Client: What surface of the target does the binder cover?

Consultant: A mostly helical patch of uS9, a small ribosomal subunit protein from Gammaproteobacteria, where hydrophobic and charged side chains lie together. All structures and binding effects discussed here are computer predictions, not laboratory measurements.

Client: The target sequence is: MAKKLEQSLGTGRRKSSSARVFLRPGKGSITVNDRSLDNFFGRETDRMVVMQPLVLLDVVNKFDILATIKGGGTTGQAGALRHGITRALIKYEKEQEGSENGYGSWHKALKTAGFVTRDPREVERKKVGRHKARKNIQFSKR

The starting minibinder, 66 residues long, is: GSEDAEEMLKFMKEQFKGDDEKAKKMYEKAEEAAKKGDSNEFYYFFIKLYFYLKNKKFFKILRLLQ

This is the structural model for those sequences.
């Protein structure tokens, strides 16, 4: 497996968890630390977090994913894996579509969903004081 | 397990009206998948419903999937 670089490599991180994700065209299998996704994550919500980018792009059955995860607890591990899968998908799109400086549709969708940043909770959380009204932003240009 | 899925479905059902046929169909397919234990099908329809409702407007359900 490590014989050659997979089609796309993505890394993800969430707090003390990290994930390395190898993504290649396939039939939709997901292996995490040599275990199936359902075996590795016992909670449905953690498995959902991992599946989000694949469902968003409608590619659940189109890629085989091999991942290794280390560190942290299961919730952080699921977030790290999602982040790594997202980055691998973006890299795959870039290499297949040749998107040089314009973001492809996958990249835009994943970014809008908040999967591209390391910790989407922090993006969402600044909270308490949502009086950061600075935004409105034309979020468009961030 | 399946109890988590049932709680997720109950919460999601509350986020749309019964006359939203598109949401209703996705919900029903996710519910059927959960009963059959078909995890990939459940995630597919549940997450699609989540994105559909999120795009319509308010984001009450946003924290469910964090």
């Amino acid at each position: 497996m490590a014989k050659k670089l997979e089609q796309s490599l993505g890394t993800g991180r969430r707090k003390s968890s990290s994930a390395r994700v190898f993504l290649r065209p396939g039939k939709g299998s997901i292996t995490v630390n040599d275990r199936s996704l359902d075996n590795f994550f016992g909670r449905e919500t953690d498995r959902m977090v991992v599946m989000q980018p694949l469902v968003l792009l409608d590619v659940v059955n189109k890629f085989d994913i091999l991942a290794t995860i280390k560190g942290g607890g299961t919730t952080g591990q699921a977030g790290a894996l999602r982040h790594g899968i997202t980055r691998a998908l973006i890299k795959y799109e870039k290499e297949q579509e040749g998107s040089e400086n314009g973001y492809g549709s996958w990249h835009k969708a994943l970014k809008t969903a908040g999967f591209v940043t390391r910790d989407p909770r922090e993006v969402e959380r600044k909270k308490v004081g949502r009086h950061k009204a600075r935004k409105n932003i034309q979020f468009s240009k961030r | 397990g399946s109890e988590d899925a049932e709680e997720m479905l109950k919460f999601m059902k509350e986020q749309f009206k019964g006359d939203d046929e598109k949401a209703k169909k996705m919900y029903e397919k996710a519910e059927e998948a959960a009963k059959k234990g078909d995890s990939n099908e459940f995630y597919y329809f549940f997450i699609k419903l989540y994105f559909y409702l999120k795009n319509k407007k308010f984001f009450k359900i946003l924290r469910l999937l964090q």

What happens with Asn40Asp/Phe51Trp/Leu62Gln in the binder?

Consultant: The combination is expected to reduce affinity. The first two substitutions sit in helix 3 and the last in helix 4. Neither this design nor the start is placed reliably on the target, so contacts cannot explain the loss.

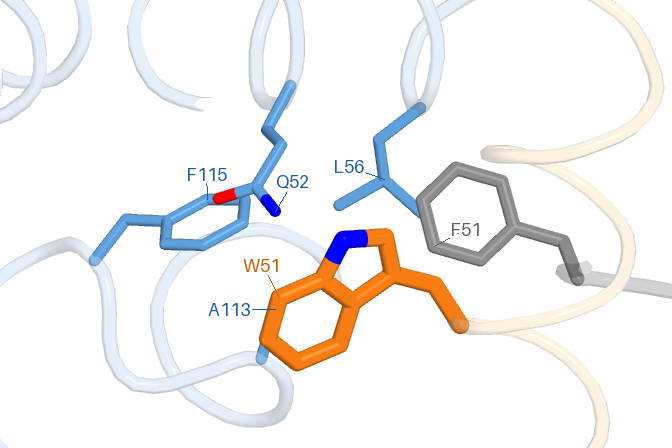
Phe51Trp near target Gln52, Leu56, Ala113 and Phe115, with the old side chain gray, the new one orange and target residues blue. Here and below, any dashes link polar atoms that lie close in one sampled model; only those that persist from model to model count as bonds in the text.

Client: And Leu65Asn?

Consultant: Affinity is expected to stay about the same. A hydrophobic side chain in helix 4 becomes polar, but the binder's placement is still too uncertain to interpret. The start remains the running best.

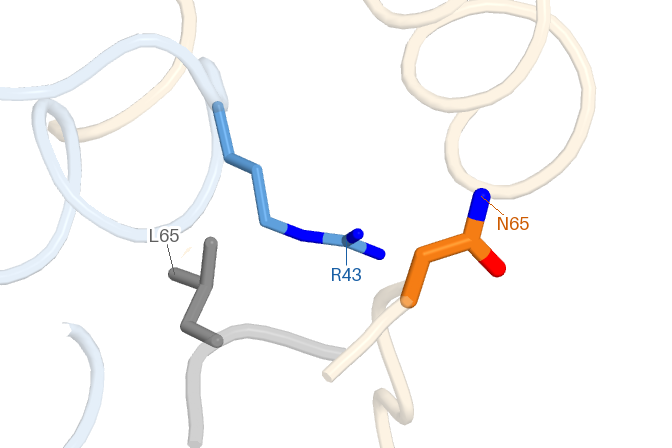
Leu65Asn with target Arg43.

Client: What about Gly1Tyr?

Consultant: No real change in affinity is expected. The aromatic ring at the binder's N-terminus finds no lasting partner on the target, and it is not kept.

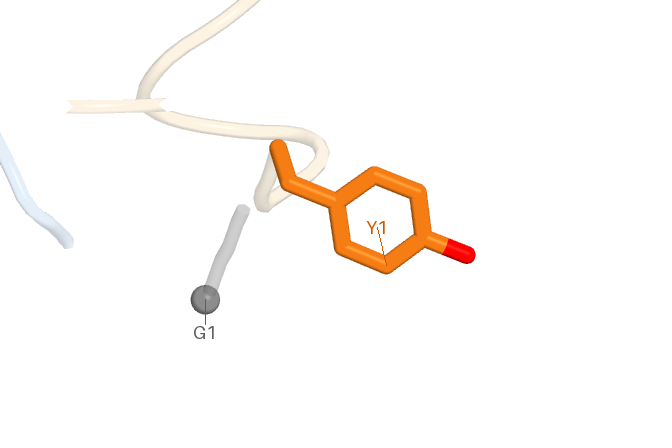
Gly1Tyr, with no target residue near enough to draw.

Client: How does Ala5Glu fare?

Consultant: It is expected to reduce affinity. Helix 1 gains a negative charge, but with no dependable binding position before or after, the cause is unclear.

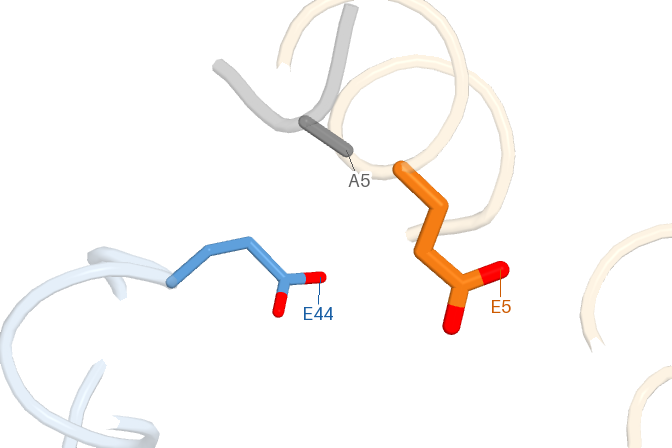
Ala5Glu with target Glu44.

Client: And Tyr43Phe?

Consultant: Expected affinity is essentially unchanged. Removing this hydroxyl from helix 3 leaves the docking unresolved, so the start is retained.

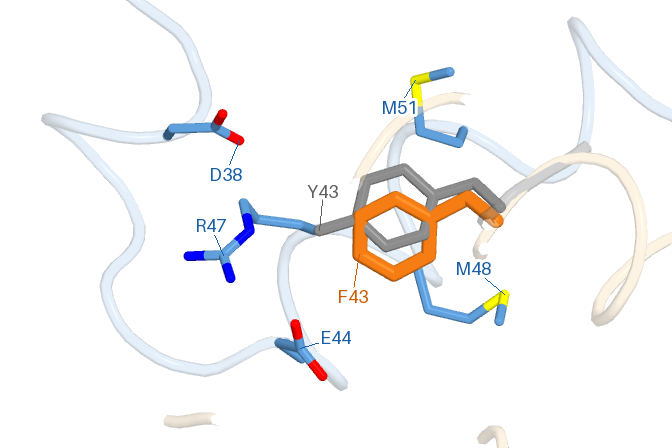
Tyr43Phe with target Asp38, Glu44, Arg47, Met48 and Met51.

Client: What does Gly1Asp/Asn40Lys/Tyr43Glu do?

Consultant: It is expected to enhance affinity and becomes the running best. The binder now has a defined position. Its Glu43 forms a salt bridge with target Arg47 and rests against Met48 and Glu44, despite sharing the latter's charge. Binder Lys40 grazes target Asp38, while binder Asp1 brushes target Arg43 and Glu44. Charge pairing plausibly helps locate helix 3, though no single substitution can take the credit.

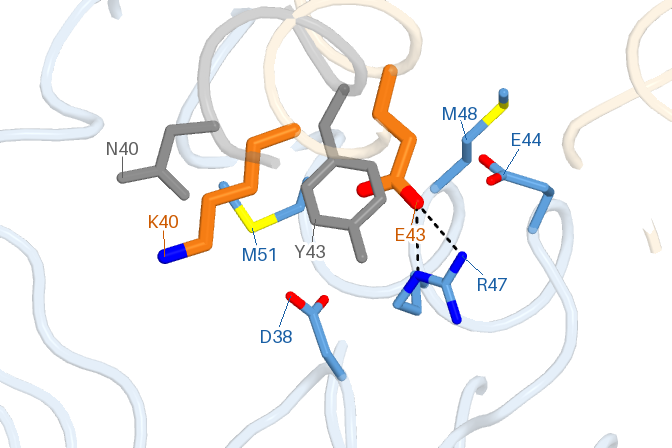
Tyr43Glu and Asn40Lys with target Asp38, Glu44, Arg47, Met48 and Met51.

Client: What about Ser39Pro?

Consultant: That is expected to reduce affinity sharply. Binder Ser39 only skims target Glu44 and Arg47, yet with proline the whole placement becomes uncertain. Proline restricts the backbone and lacks an amide hydrogen, so it may disturb this end of helix 3. Serine stays.

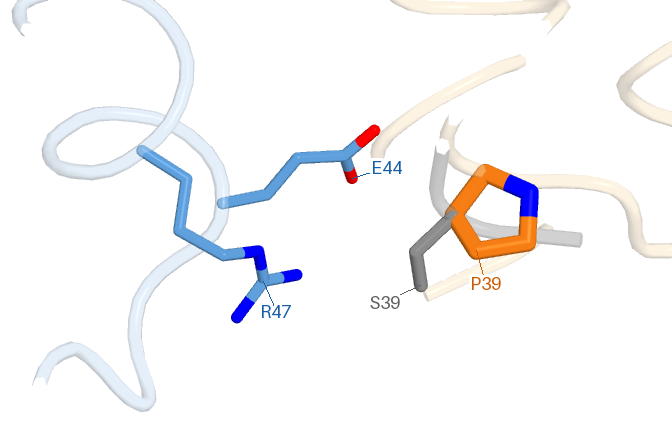
Ser39Pro with target Glu44 and Arg47.

Client: And Phe51Leu?

Consultant: It is expected to enhance affinity greatly, giving a new running best. The binder's phenylalanine lies against target Gln52, Val55, Leu56 and Phe115, whereas leucine keeps only Leu56. Meanwhile binder Lys54 gains a hydrogen bond to the backbone of target Ala113. The smaller side chain may let helix 3 seat better, even while touching fewer residues itself.

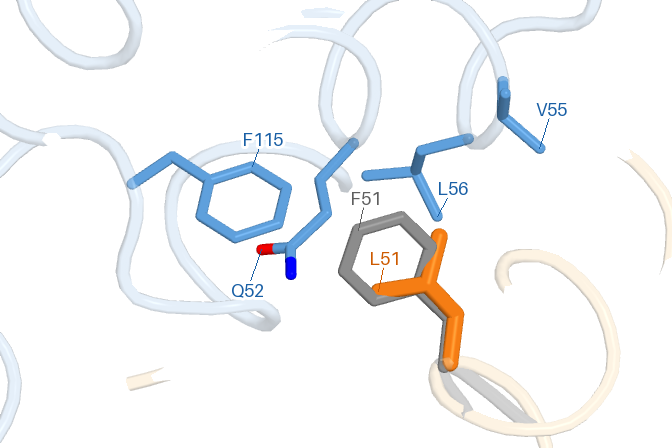
Phe51Leu with target Gln52, Val55, Leu56 and Phe115.

Client: How about Lys40Asn/Asn55Asp/Lys57Leu?

Consultant: Together they are expected to reduce affinity and are not adopted. In the running best, binder Lys40 now forms a salt bridge with target Asp38, which asparagine loses. Binder position 55 gives up a faint touch on target Thr112, and position 57 has no stable partner either way. Binder Ile47 does gain contact with target Met51. The missing salt bridge is a plausible cause, but it is not isolated.

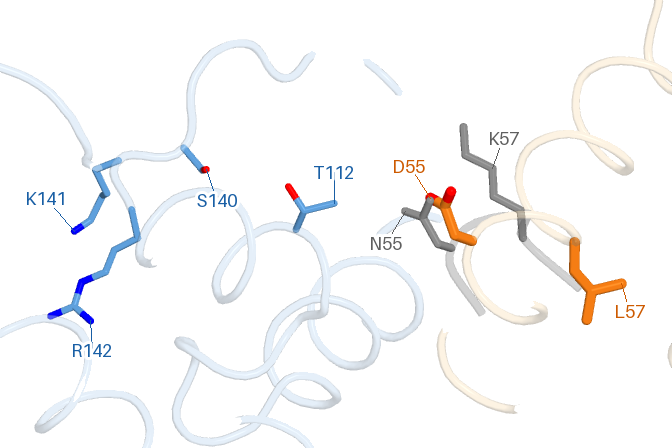
Lys57Leu and Asn55Asp with target Thr112, Ser140, Lys141 and Arg142.

Client: And Lys57Gly alone?

Consultant: This one is expected to enhance affinity and joins the running best. Neither residue holds on to the target from this binder loop, but binder Ile47 now meets target Met51, and binder Gln66 meets target Arg121. Glycine may allow a turn that positions helices 3 and 4 better.

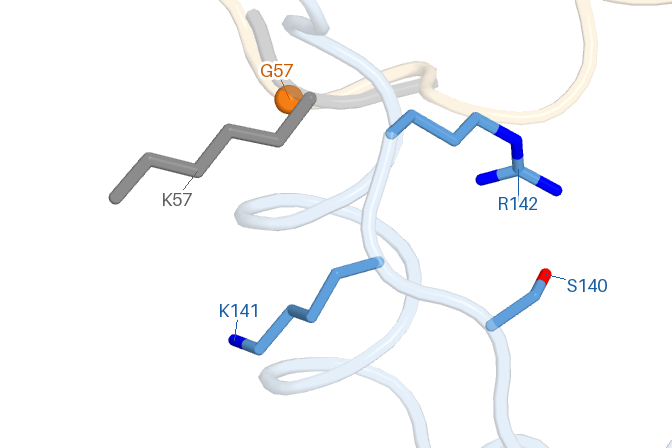
Lys57Gly with target Ser140, Lys141 and Arg142.

Client: What does Leu64Pro do?

Consultant: It is expected to reduce affinity, so leucine stays. Proline presses against target Thr45, which leucine only grazes. Binder Tyr44 also gains a hydrogen bond to target Asp58, and binder Lys48 settles against target Val55. These gains do not explain the loss, which may come from proline straining helix 4.

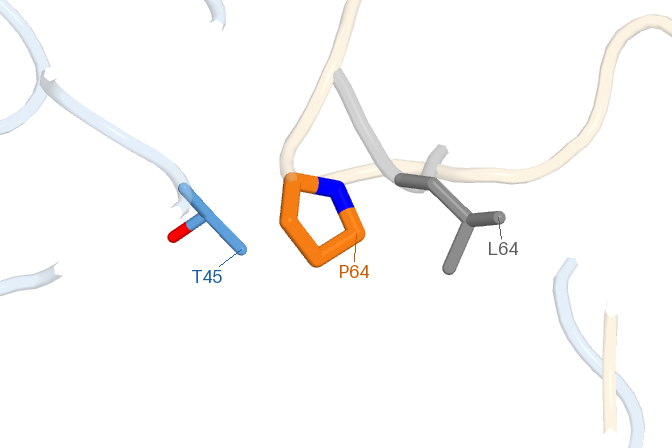
Leu64Pro with target Thr45.

Client: And Met8Asp/Tyr44Met/Leu62Arg?

Consultant: The set is expected to reduce affinity severely. In helix 1, binder Met8 covers target Thr45 and Met48, whereas aspartate puts a like charge beside target Glu44. Binder Tyr44 lies across target Val55 and Val60, while methionine hardly reaches Val55. Arginine loses binder Leu62's contact with target Glu124.

The binder also shifts, losing its Phe42 contact with target Glu44 and its Leu65 backbone bond to target Arg82. Its Lys48 gains packing with target Val55 and a salt bridge to Asp58. Lost hydrophobic packing probably outweighs that, though the blame cannot be divided. None is kept.

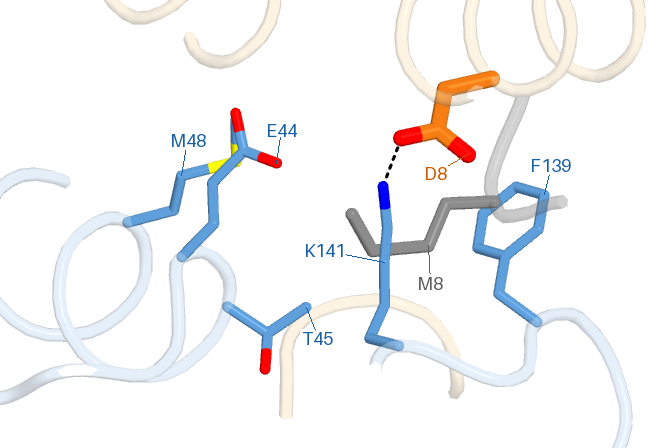
Met8Asp with target Glu44, Thr45, Met48, Phe139 and Lys141.

Client: What about Asp19Lys?

Consultant: It is expected to leave affinity much as it is. This binder loop position has no persistent target contact with either charge, and the running best stands.

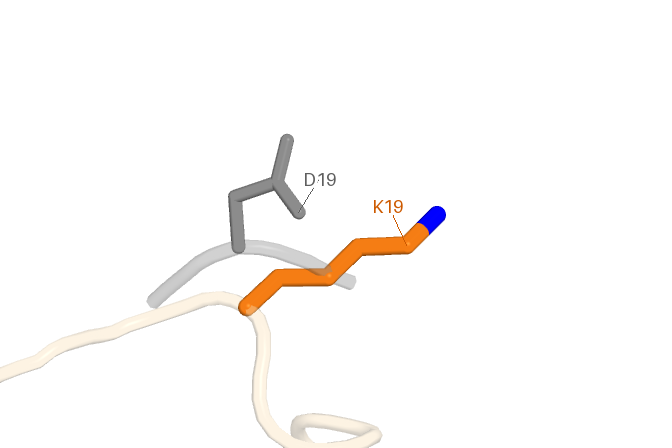
Asp19Lys, with no target residue within drawing range.

Client: And Lys54Phe?

Consultant: The substitution is expected to reduce affinity substantially. Binder Lys54 donates a hydrogen bond to the backbone of target Ala113. A phenyl ring cannot do that and finds no replacement contact. Binder Tyr44 gains a bond to target Asp58, apparently too little to compensate, so lysine remains.

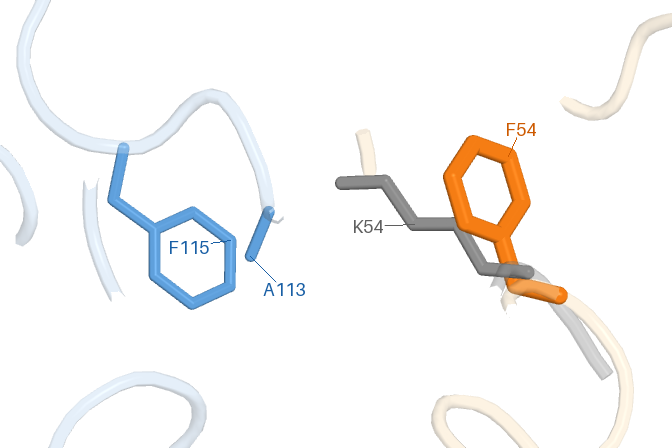
Lys54Phe with target Ala113 and Phe115.

Client: How does Leu64Tyr do?

Consultant: It is expected to reduce affinity and is dropped. Tyrosine leans on target Thr45 more than leucine does, and binder Lys48 packs against target Val55, but binder Gln66 loses target Arg121. As with proline, closer contact with Thr45 brings no net benefit, perhaps because both alter how the binder's C-terminal end sits.

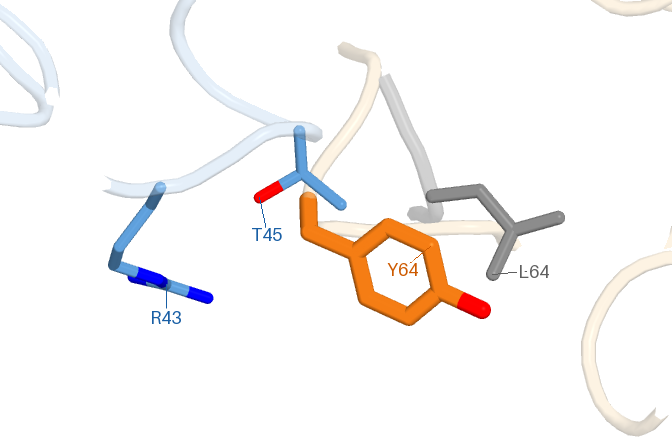
Leu64Tyr with target Arg43 and Thr45.

Client: What about Lys48Glu?

Consultant: It is expected to reduce affinity by a wide margin. Binder Lys48, in helix 3, only brushes target Val55, yet with glutamate the binder has no reliable placement. Repulsion from target Asp58, which this lysine reaches in an earlier design, is a possible reason. Lysine is retained.

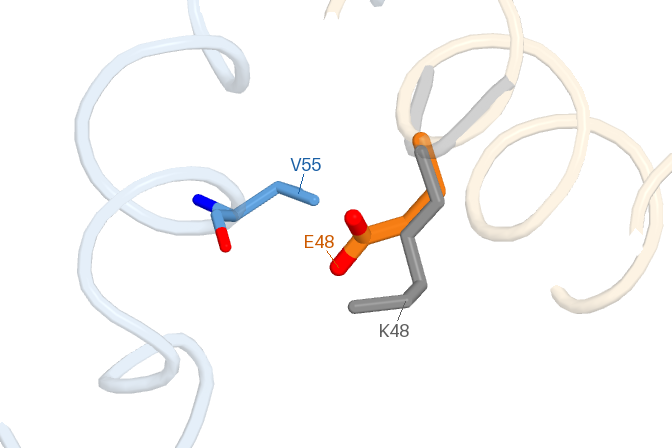
Lys48Glu with target Val55.

Client: And Leu65Val?

Consultant: Valine here is expected to reduce affinity strongly. Binder Leu65 nestles against target Thr45 and Met48, and its backbone hydrogen-bonds to target Gln52 and Arg82. Valine keeps none of this. The binder shifts, its Phe42 leaving target Glu44 and its Tyr44 bonding to target Asp58. Valine is shorter and less suited to helices, which may undo the anchor. The neutral result for Leu65Asn comes from a binder with no settled position, so it says little about this interface.

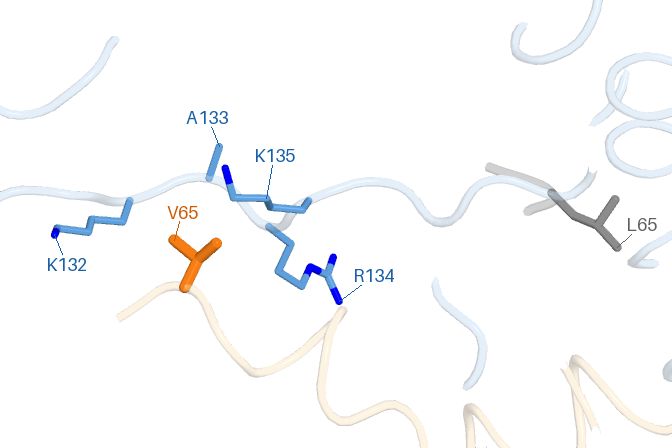
Leu65Val with target Lys132, Ala133, Arg134 and Lys135.

Client: Which design is best overall?

Consultant: The one carrying Gly1Asp/Asn40Lys/Tyr43Glu/Phe51Leu/Lys57Gly. It is expected to enhance affinity greatly over the start, and its interface is predicted with confidence.

Its sequence is: DSEDAEEMLKFMKEQFKGDDEKAKKMYEKAEEAAKKGDSKEFEYFFIKLYLYLKNKGFFKILRLLQ

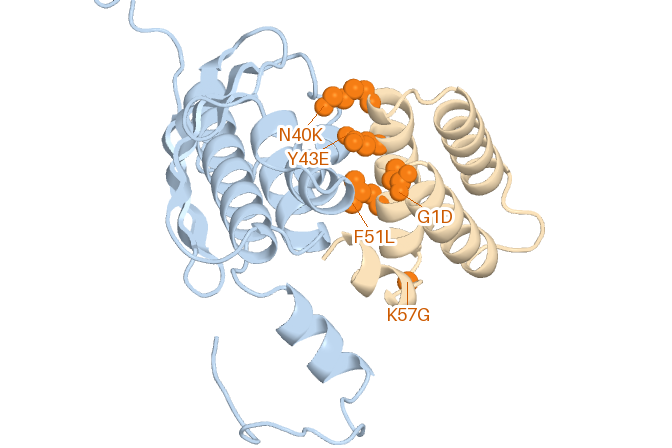
The final complex, with the target pale blue, the binder pale orange and side chains that differ from the start as orange spheres.

Client: What does this target want from a binder?

Consultant: The predictions favor hydrophobic cover for target Thr45, Met48, Met51, Gln52, Val55, Leu56 and Val60. Binder Tyr44, Phe46, Ile47, Tyr50 and Leu51 supply it from helix 3, helped by Met8 and Leu65. Leucine is preferred to phenylalanine at binder position 51 and to valine at 65. Binder Leu62 and Gln66 extend the interface to target Glu124 and Arg121.

Around that core, they favor binder Lys40 facing target Asp38 and binder Glu43 facing target Arg47, although neither salt bridge is assessed alone. They also favor a hydrogen-bond donor at binder 54 for the target Ala113 backbone, the binder's C-terminal backbone within reach of target Gln52 and Arg82, and glycine in the binder loop at 57.

In the binder, they argue against proline at 39 or 64, tyrosine at 64, glutamate at 48, phenylalanine at 54, and replacing the packing residues at 8, 44 and 62 together. Extra contacts alone are a poor guide, since several designs gain them while losing predicted affinity.